The target was a YfiR family protein from Verrucomicrobiota.

Target sequence: MRIARRQFLGHLLAAALAVALAWELSAQTPLSPYQHKALYLFNFAKYTEWPKDAFAGDDAPFVLGILGKDPFGKDLEVIKGKTVRGRKLEVKYFSTLEEVSGCQLLFIALSETNNLAQILKALENTSVLTIAEADGFLQASGMINLVTEKKTAGTQSVAFEVNLAAAQKANLKLDAQLLKLARNVLRT

Starting minibinder sequence: MSKEERLEALEAIYEALEQIAIALLKMLEEVKKQEPTEETEEAEEILEDAIAETERGMGQIFYQQLKL

Modelled complex:
Amino acid sequence: MRIARRQFLGHLLAAALAVALAWELSAQTPLSPYQHKALYLFNFAKYTEWPKDAFAGDDAPFVLGILGKDPFGKDLEVIKGKTVRGRKLEVKYFSTLEEVSGCQLLFIALSETNNLAQILKALENTSVLTIAEADGFLQASGMINLVTEKKTAGTQSVAFEVNLAAAQKANLKLDAQLLKLARNVLRT
Amino acid sequence: MSKEERLEALEAIYEALEQIAIALLKMLEEVKKQEPTEETEEAEEILEDAIAETERGMGQIFYQQLKL
């Protein structure tokens, strides 16, 4: 059975037209890379389900933790003060692993790259969604890794990959639509 | 246009871009299953560029939703 070349080309043409339209709609001031990554963090919070005991109570905030040297700075303002999963989003900054507490989502900065195994070991019995932007993060049992992609024309975009097995072990339920958008999903 | 109407329009655009991104990722997966040739490598590059553009558009639309 042969795949119809015309159907493949038709899908590619439709996709190219949609991308051109999306590009025109986003011709305003482009998001910086870390604004885009901040929006991804919000989406991960929106499309992940935590066990009930991950929160101190029904009125507890959703806490985004940043461990290490903060790369977002003012770019995090795109998500600060928003409501996610019926909870006010709060940001906490941690300088050391020992300080980490009370967060549902932990972004592990590049400054902590040499400590990833230790950090992930300390969190292995918790329901904290771990996110980084470091090579090998998923293989070390990190859950979501942000990846910056370069186009042929030199334009950059941000994508992500998921370790589903690690997330499931932490009792985190990732929405199926989120998984479909991942560049890679480790299931085992 | 009311705030609610603008949010509805942005959601529709975001959902459309989301489906396009999913379709492009599926196409990329299928191309990667084939034996590498100059033609398949060029197809991969085109698809990766299209995915990156779609993802940038999704990010911008989502940011507009959050601002409302």

All structures and binding outcomes described here were predicted, and none was measured.

Design 1 introduced p.Leu25Thr in helix 1 and p.Glu53Asp in helix 2 of the starting binder, and was predicted to weaken binding greatly. Binder Leu25 had rested against target Leu181, whereas Glu53 had no consistent partner. The variant could not be placed reliably on the target. Loss of the hydrophobic contact was a plausible cause, although the swaps were not separated.

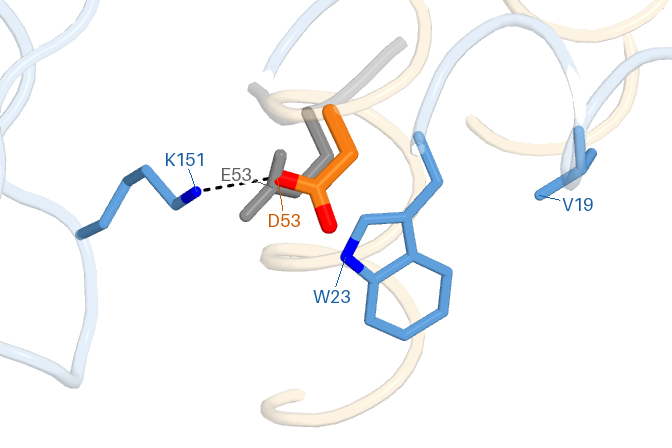
The p.Glu53Asp site near target Val19, Trp23 and Lys151, with the old side chain in gray, the new one in orange and target residues in blue. Here and below, any dashes link polar atoms that lie close in one sampled model; only those that persist from model to model count as bonds in the text.

Design 2, also made from the starting sequence, combined p.Glu55Leu and p.Gln60Leu in helix 2, for a large predicted loss. Glu55 had formed a salt bridge with target Arg183, albeit near the like-charged Glu149, and Gln60 had hydrogen-bonded to the backbone of target Thr29. Leucine side chains could supply neither bond, and no dependable binding mode emerged.

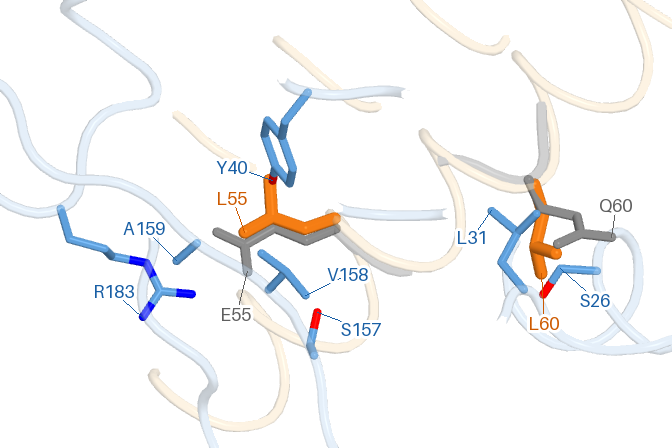
The p.Glu55Leu and p.Gln60Leu swaps laid onto the parent pose, with target Ser26, Leu31, Tyr40 and Arg183.

In design 3, the helix 2 swaps p.Arg56Lys and p.Tyr63Val were computed to be strongly unfavorable. Arg56 had lain against target Thr155 and Ser157, and Tyr63 against target Leu31, Leu39 and Val78. Valine was probably too short to span that hydrophobic patch, but the complex was uncertain and either swap could have been responsible.

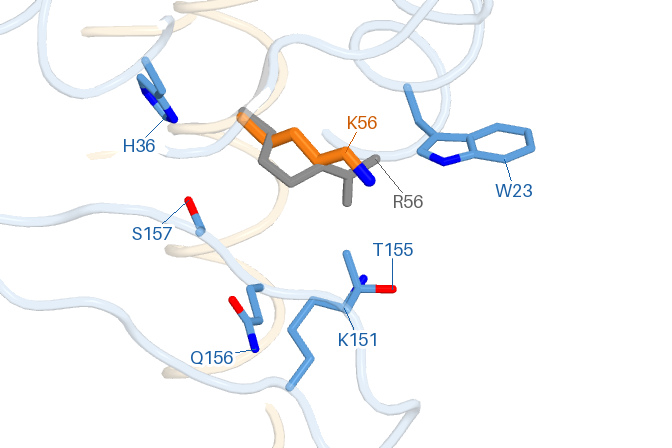
The p.Arg56Lys swap laid onto the parent pose, with target Thr155, Gln156 and Ser157.

Design 4 carried p.Glu18Leu in helix 1 and was predicted to be harmful. Glu18 had contacted target Leu181, and with leucine the binder's position became uncertain. Greater hydrophobicity alone was apparently insufficient here, even beside a nonpolar partner.

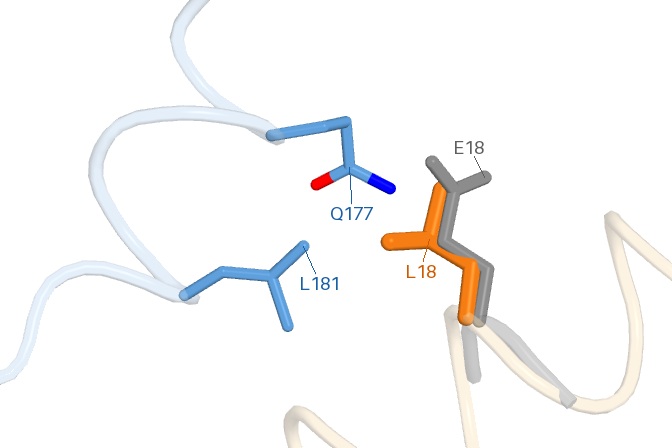
The p.Glu18Leu site with target Gln177 and Leu181.

Design 5 paired p.Glu55Asp with p.Arg56Ala and was predicted to weaken binding sharply. Aspartate kept the charge but shortened the reach toward target Arg183, while alanine removed most of the side chain that had met target Thr155 and Ser157. Either truncation might have explained why no convincing complex was obtained.

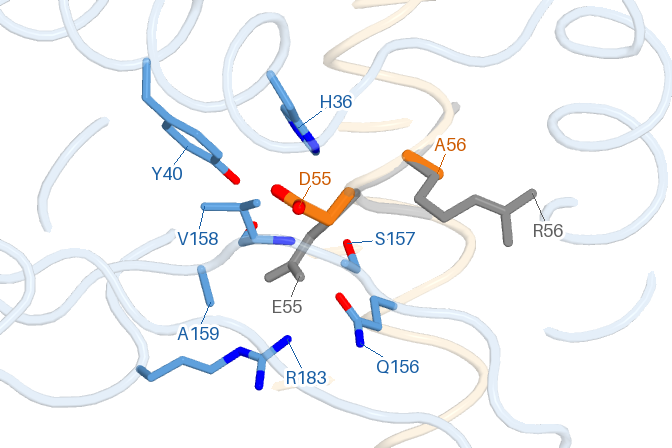
The p.Glu55Asp and p.Arg56Ala swaps laid onto the parent pose, with target His36, Ser157 and Arg183.

Design 6, p.Phe62Leu in helix 2, gave a large predicted gain and replaced the starting binder as the parent sequence. Phe62 had contacted target Leu39, Phe42 and Asn43. Leucine kept the two hydrophobic partners, and Asn43 now hydrogen-bonded to binder Tyr14. Binder Leu25 also reached target Arg183, and the Glu55 backbone bonded to target His36. The smaller side chain may have let both helices settle more closely onto the target.

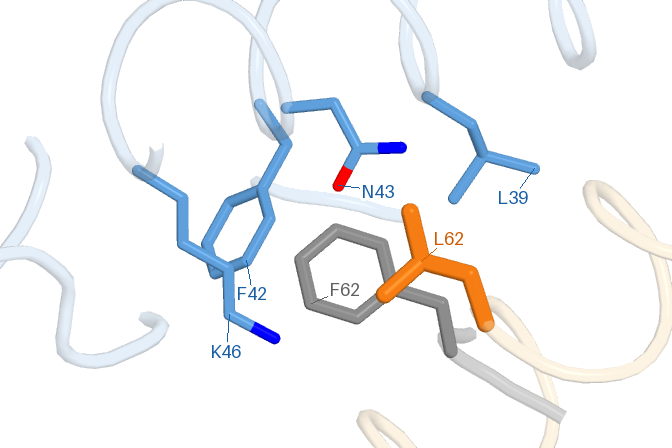
The p.Phe62Leu site with target Leu39, Phe42, Asn43 and Lys46.

In design 7, p.Ile51Met in helix 2 was computed to be unfavorable. Both residues only grazed target Arg183. Binder Ile22 lost its contact with target Leu181, while binder Glu18 and Glu48 gained polar bonds to target Gln177 and Lys151, respectively. These mixed changes did not clearly explain the result.

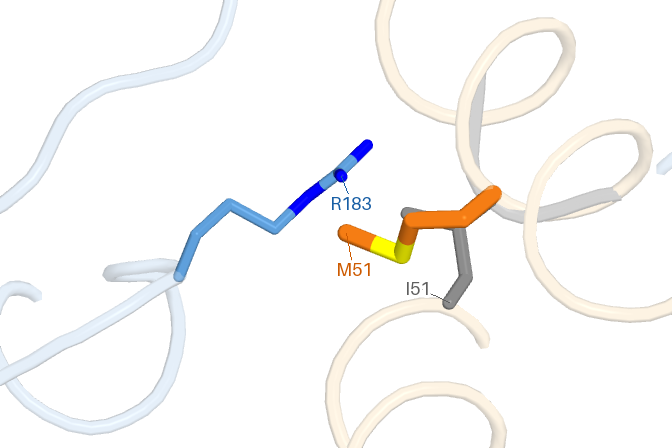
The p.Ile51Met site beside target Arg183, with the old binder laid onto the new pose.

Design 8 combined p.Glu18Met and p.Lys26Glu in helix 1 and was predicted to strengthen binding, so both entered the parent sequence. Met18 contacted target Gln177 as well as Leu181, whereas position 26 had no stable partner before or after. Binder Leu66 gained target Val78, although Glu55, Met58 and Tyr63 lost contacts with target His36, Leu181 and Leu39, respectively. Flexible, unbranched methionine may have fitted where leucine had not, but its contribution was not isolated.

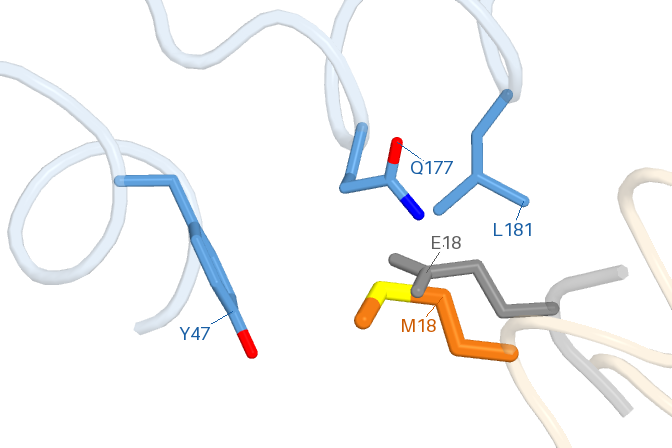
The p.Glu18Met site with target Tyr47, Gln177 and Leu181.

Design 9, with p.Asp49Glu and p.Glu55Met in helix 2, was predicted to be neutral and was not retained. Position 49 shifted its faint contact from target Lys151 to Thr152. Met55 exchanged the salt bridge to target Arg183 for packing against target Tyr40 and Leu181. Binder Glu48 took over that bridge, which may have compensated.

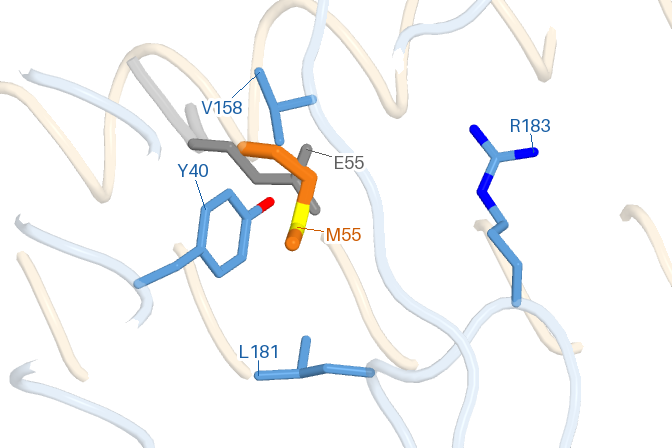
The p.Glu55Met site with target Tyr40, Val158, Leu181 and Arg183.

Design 10 introduced p.Glu11Met in helix 1, a predicted loss. Glu11 had formed a salt bridge with target Lys46, and methionine found no lasting contact in its place, suggesting that the charge pair mattered.

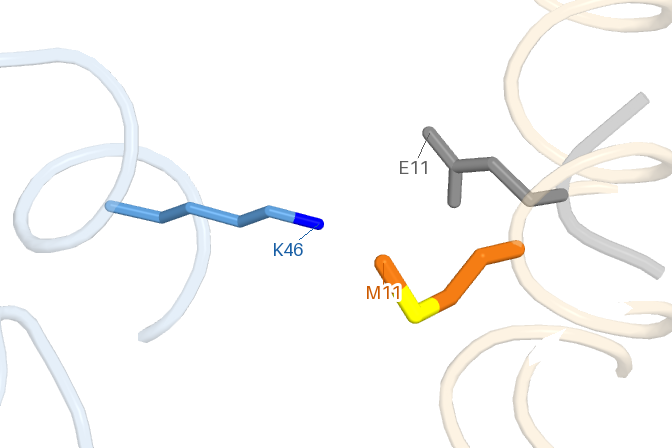
The p.Glu11Met site with target Lys46.

In design 11, p.Asp49Glu alone was predicted to be harmless, without improving on the parent sequence. The longer acid brushed target Thr152 in addition to Lys151, while binder Glu45 lost its hydrogen bond to Thr152. This polar region appeared to contribute little.

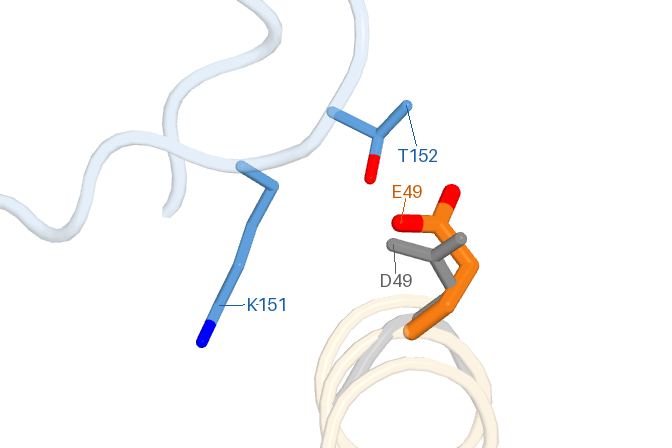
The p.Asp49Glu site with target Lys151 and Thr152.

Design 12, p.Met18Phe, was computed to be highly unfavorable. The ring kept target Gln177 and Leu181 and added Tyr47, but the binder shifted. Its Glu48 met target Lys151, while Glu45 and Gln60 lost target Thr152 and Leu31, respectively. The rigid ring probably could not be accommodated without displacing the binder, consistent with a site sensitive to shape.

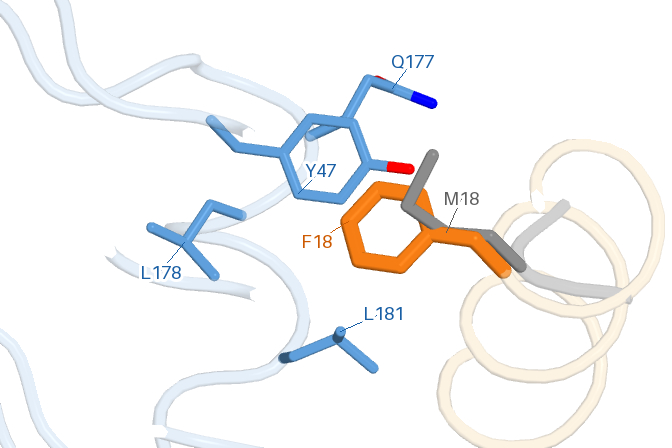
The p.Met18Phe site with target Tyr47, Gln177, Leu178 and Leu181, the old binder laid onto the new pose.

Design 13 carried p.Glu53Gln, left predicted binding about the same and was not kept. A salt bridge to target Lys151 gave way to a hydrogen bond with target Trp23, and binder Leu17 and Gln60 gained contacts with target Ala18 and Leu25, respectively. The exchange seemed roughly even.

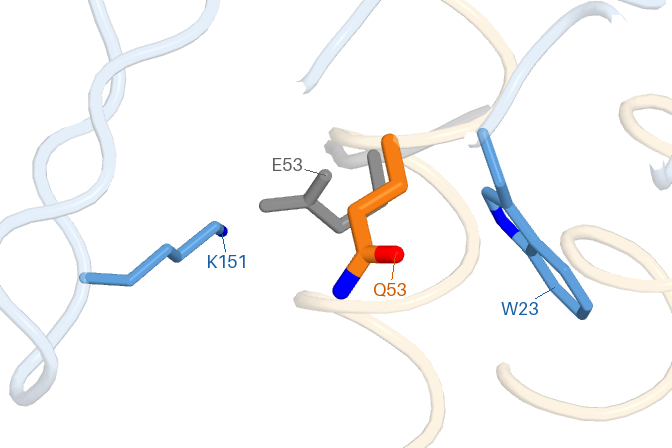
The p.Glu53Gln site with target Trp23 and Lys151.

Design 14 joined p.Leu10Asp in helix 1 with p.Glu55Arg and was predicted to weaken binding. Neither residue at position 10 engaged the target consistently. Arg55 paired with target Glu149 instead of Arg183 and also contacted target His36, Ala159 and Leu181. The binder moved, gaining contacts near the target's N-terminus but losing those of Met18, Leu25 and Glu45 with target Gln177, Arg183 and Thr152, respectively. Either this movement or destabilization of helix 1 by aspartate could have accounted for the loss.

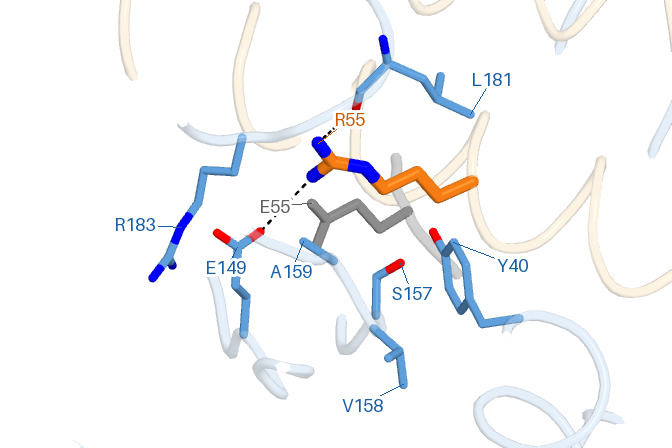
The p.Glu55Arg site with target Glu149, Ala159, Leu181 and Arg183.

In design 15, p.Ile22Val in helix 1 was predicted to be harmful. Valine still touched target Lys180 and Leu181 but, being one carbon smaller, may have packed less fully. Elsewhere, binder Met18 gained target Tyr47, and Glu45 lost its bond to target Thr152.

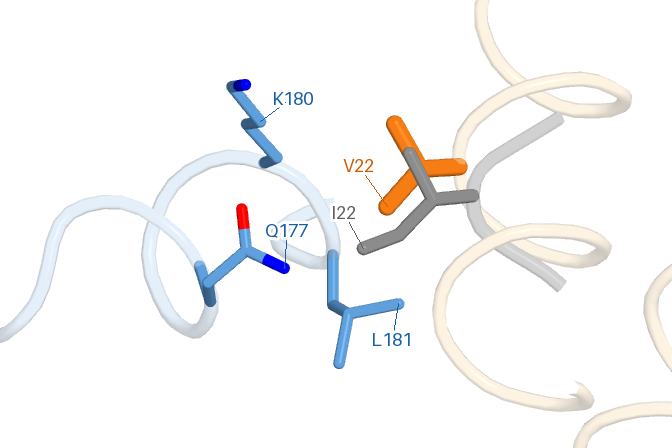
The p.Ile22Val site with target Gln177, Lys180 and Leu181.

Design 16, p.Glu45Lys in helix 2, was computed to be neutral and left the parent sequence in place. Glu45 had packed against and hydrogen-bonded to target Thr152, which lysine only skimmed. That bond therefore seemed dispensable, and an unlikely explanation for earlier losses.

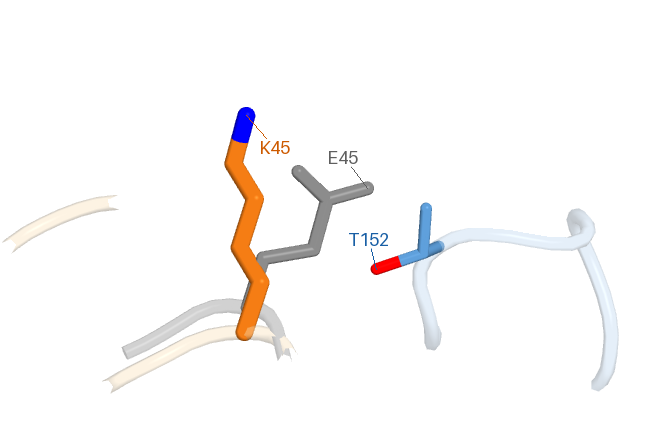
The p.Glu45Lys site with target Thr152.

Design 17 introduced p.Gly59His in helix 2, was predicted to be helpful and became the parent sequence. Glycine had scarcely reached target Leu31 and Leu39. Histidine nestled against target His36, Leu39 and Tyr40 and hydrogen-bonded to His36, while binder Gln60 gained target Leu25. The ring probably filled vacant space along the target helix while satisfying a polar partner.

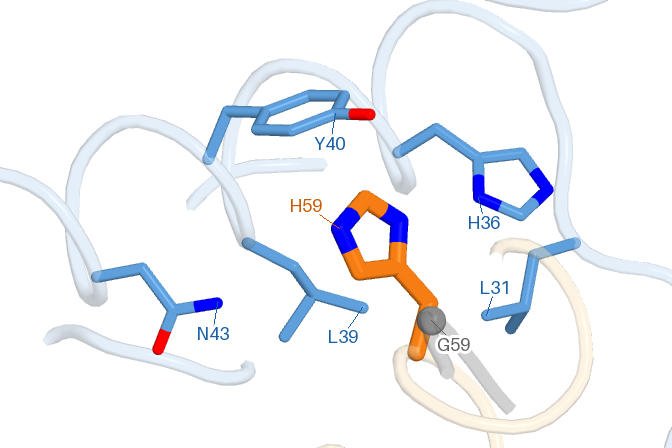
The p.Gly59His site with target Leu31, His36, Leu39 and Tyr40.

In design 18, p.Glu55Val produced essentially no predicted change and was not adopted. Valine gave up the salt bridge to target Arg183 and only lightly touched target Tyr40 and Val158. New contacts from binder Arg56 to target His36 and Gln156 may have offset this, along with contacts lost by binder Gln19, Gln60 and Ile61.

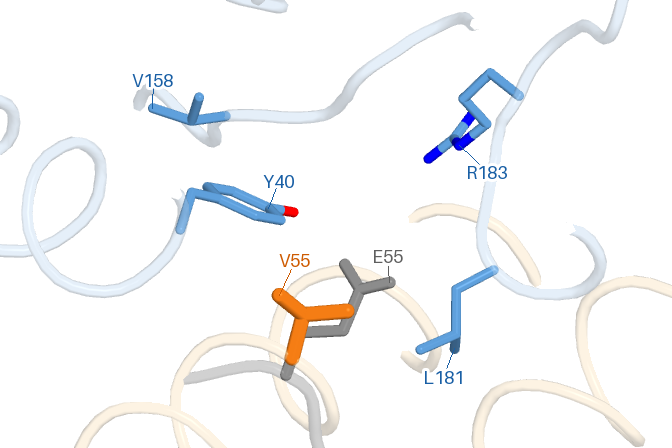
The p.Glu55Val site with target Tyr40, Val158, Leu181 and Arg183.

Design 17 was the best overall, carrying p.Glu18Met, p.Lys26Glu, p.Gly59His and p.Phe62Leu for a large predicted gain over the start, with a confidently modelled interface.

Final sequence: MSKEERLEALEAIYEALMQIAIALLEMLEEVKKQEPTEETEEAEEILEDAIAETERGMHQILYQQLKL

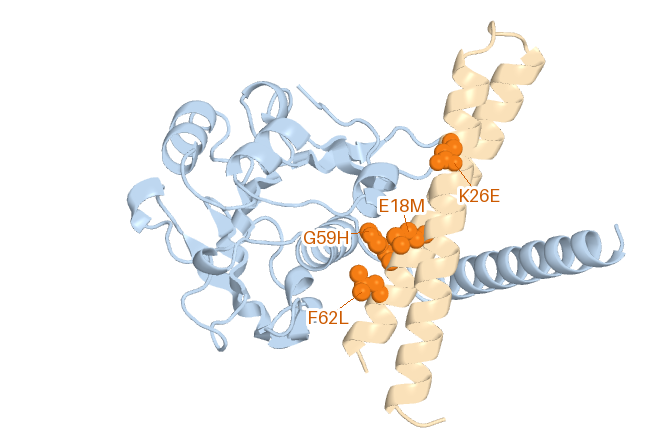
The final complex, with the target in pale blue, the binder in pale orange and side chains that differ from the start as orange spheres.

Overall, the predictions favored a binder that covered two largely hydrophobic target patches with closely fitted side chains. Against target His36, Leu39, Tyr40 and Phe42, they preferred leucine to phenylalanine at binder position 62 and a hydrogen-bonding histidine to glycine at 59. Binder Tyr63 and Leu66 extended this packing to target Val78, and Tyr14 and Gln60 added hydrogen bonds, although none of these four was varied alone. Around target Gln177, Lys180 and Leu181, the favored residues were isoleucine at 22 and flexible methionine at 18, the latter introduced together with Glu26. An acid at 11, facing target Lys46, was also preferred.

Binder positions 45, 49 and 53 tolerated other polar residues in single swaps, and 55 accepted methionine or valine in later parent sequences. The predictions argued against leucine or phenylalanine at 18, shortening Ile22 and removing the charge at 11. Paired swaps that altered binder Leu25, Arg56, Gln60 or Tyr63 were also strongly disfavored, although the cost could not be assigned to any one residue.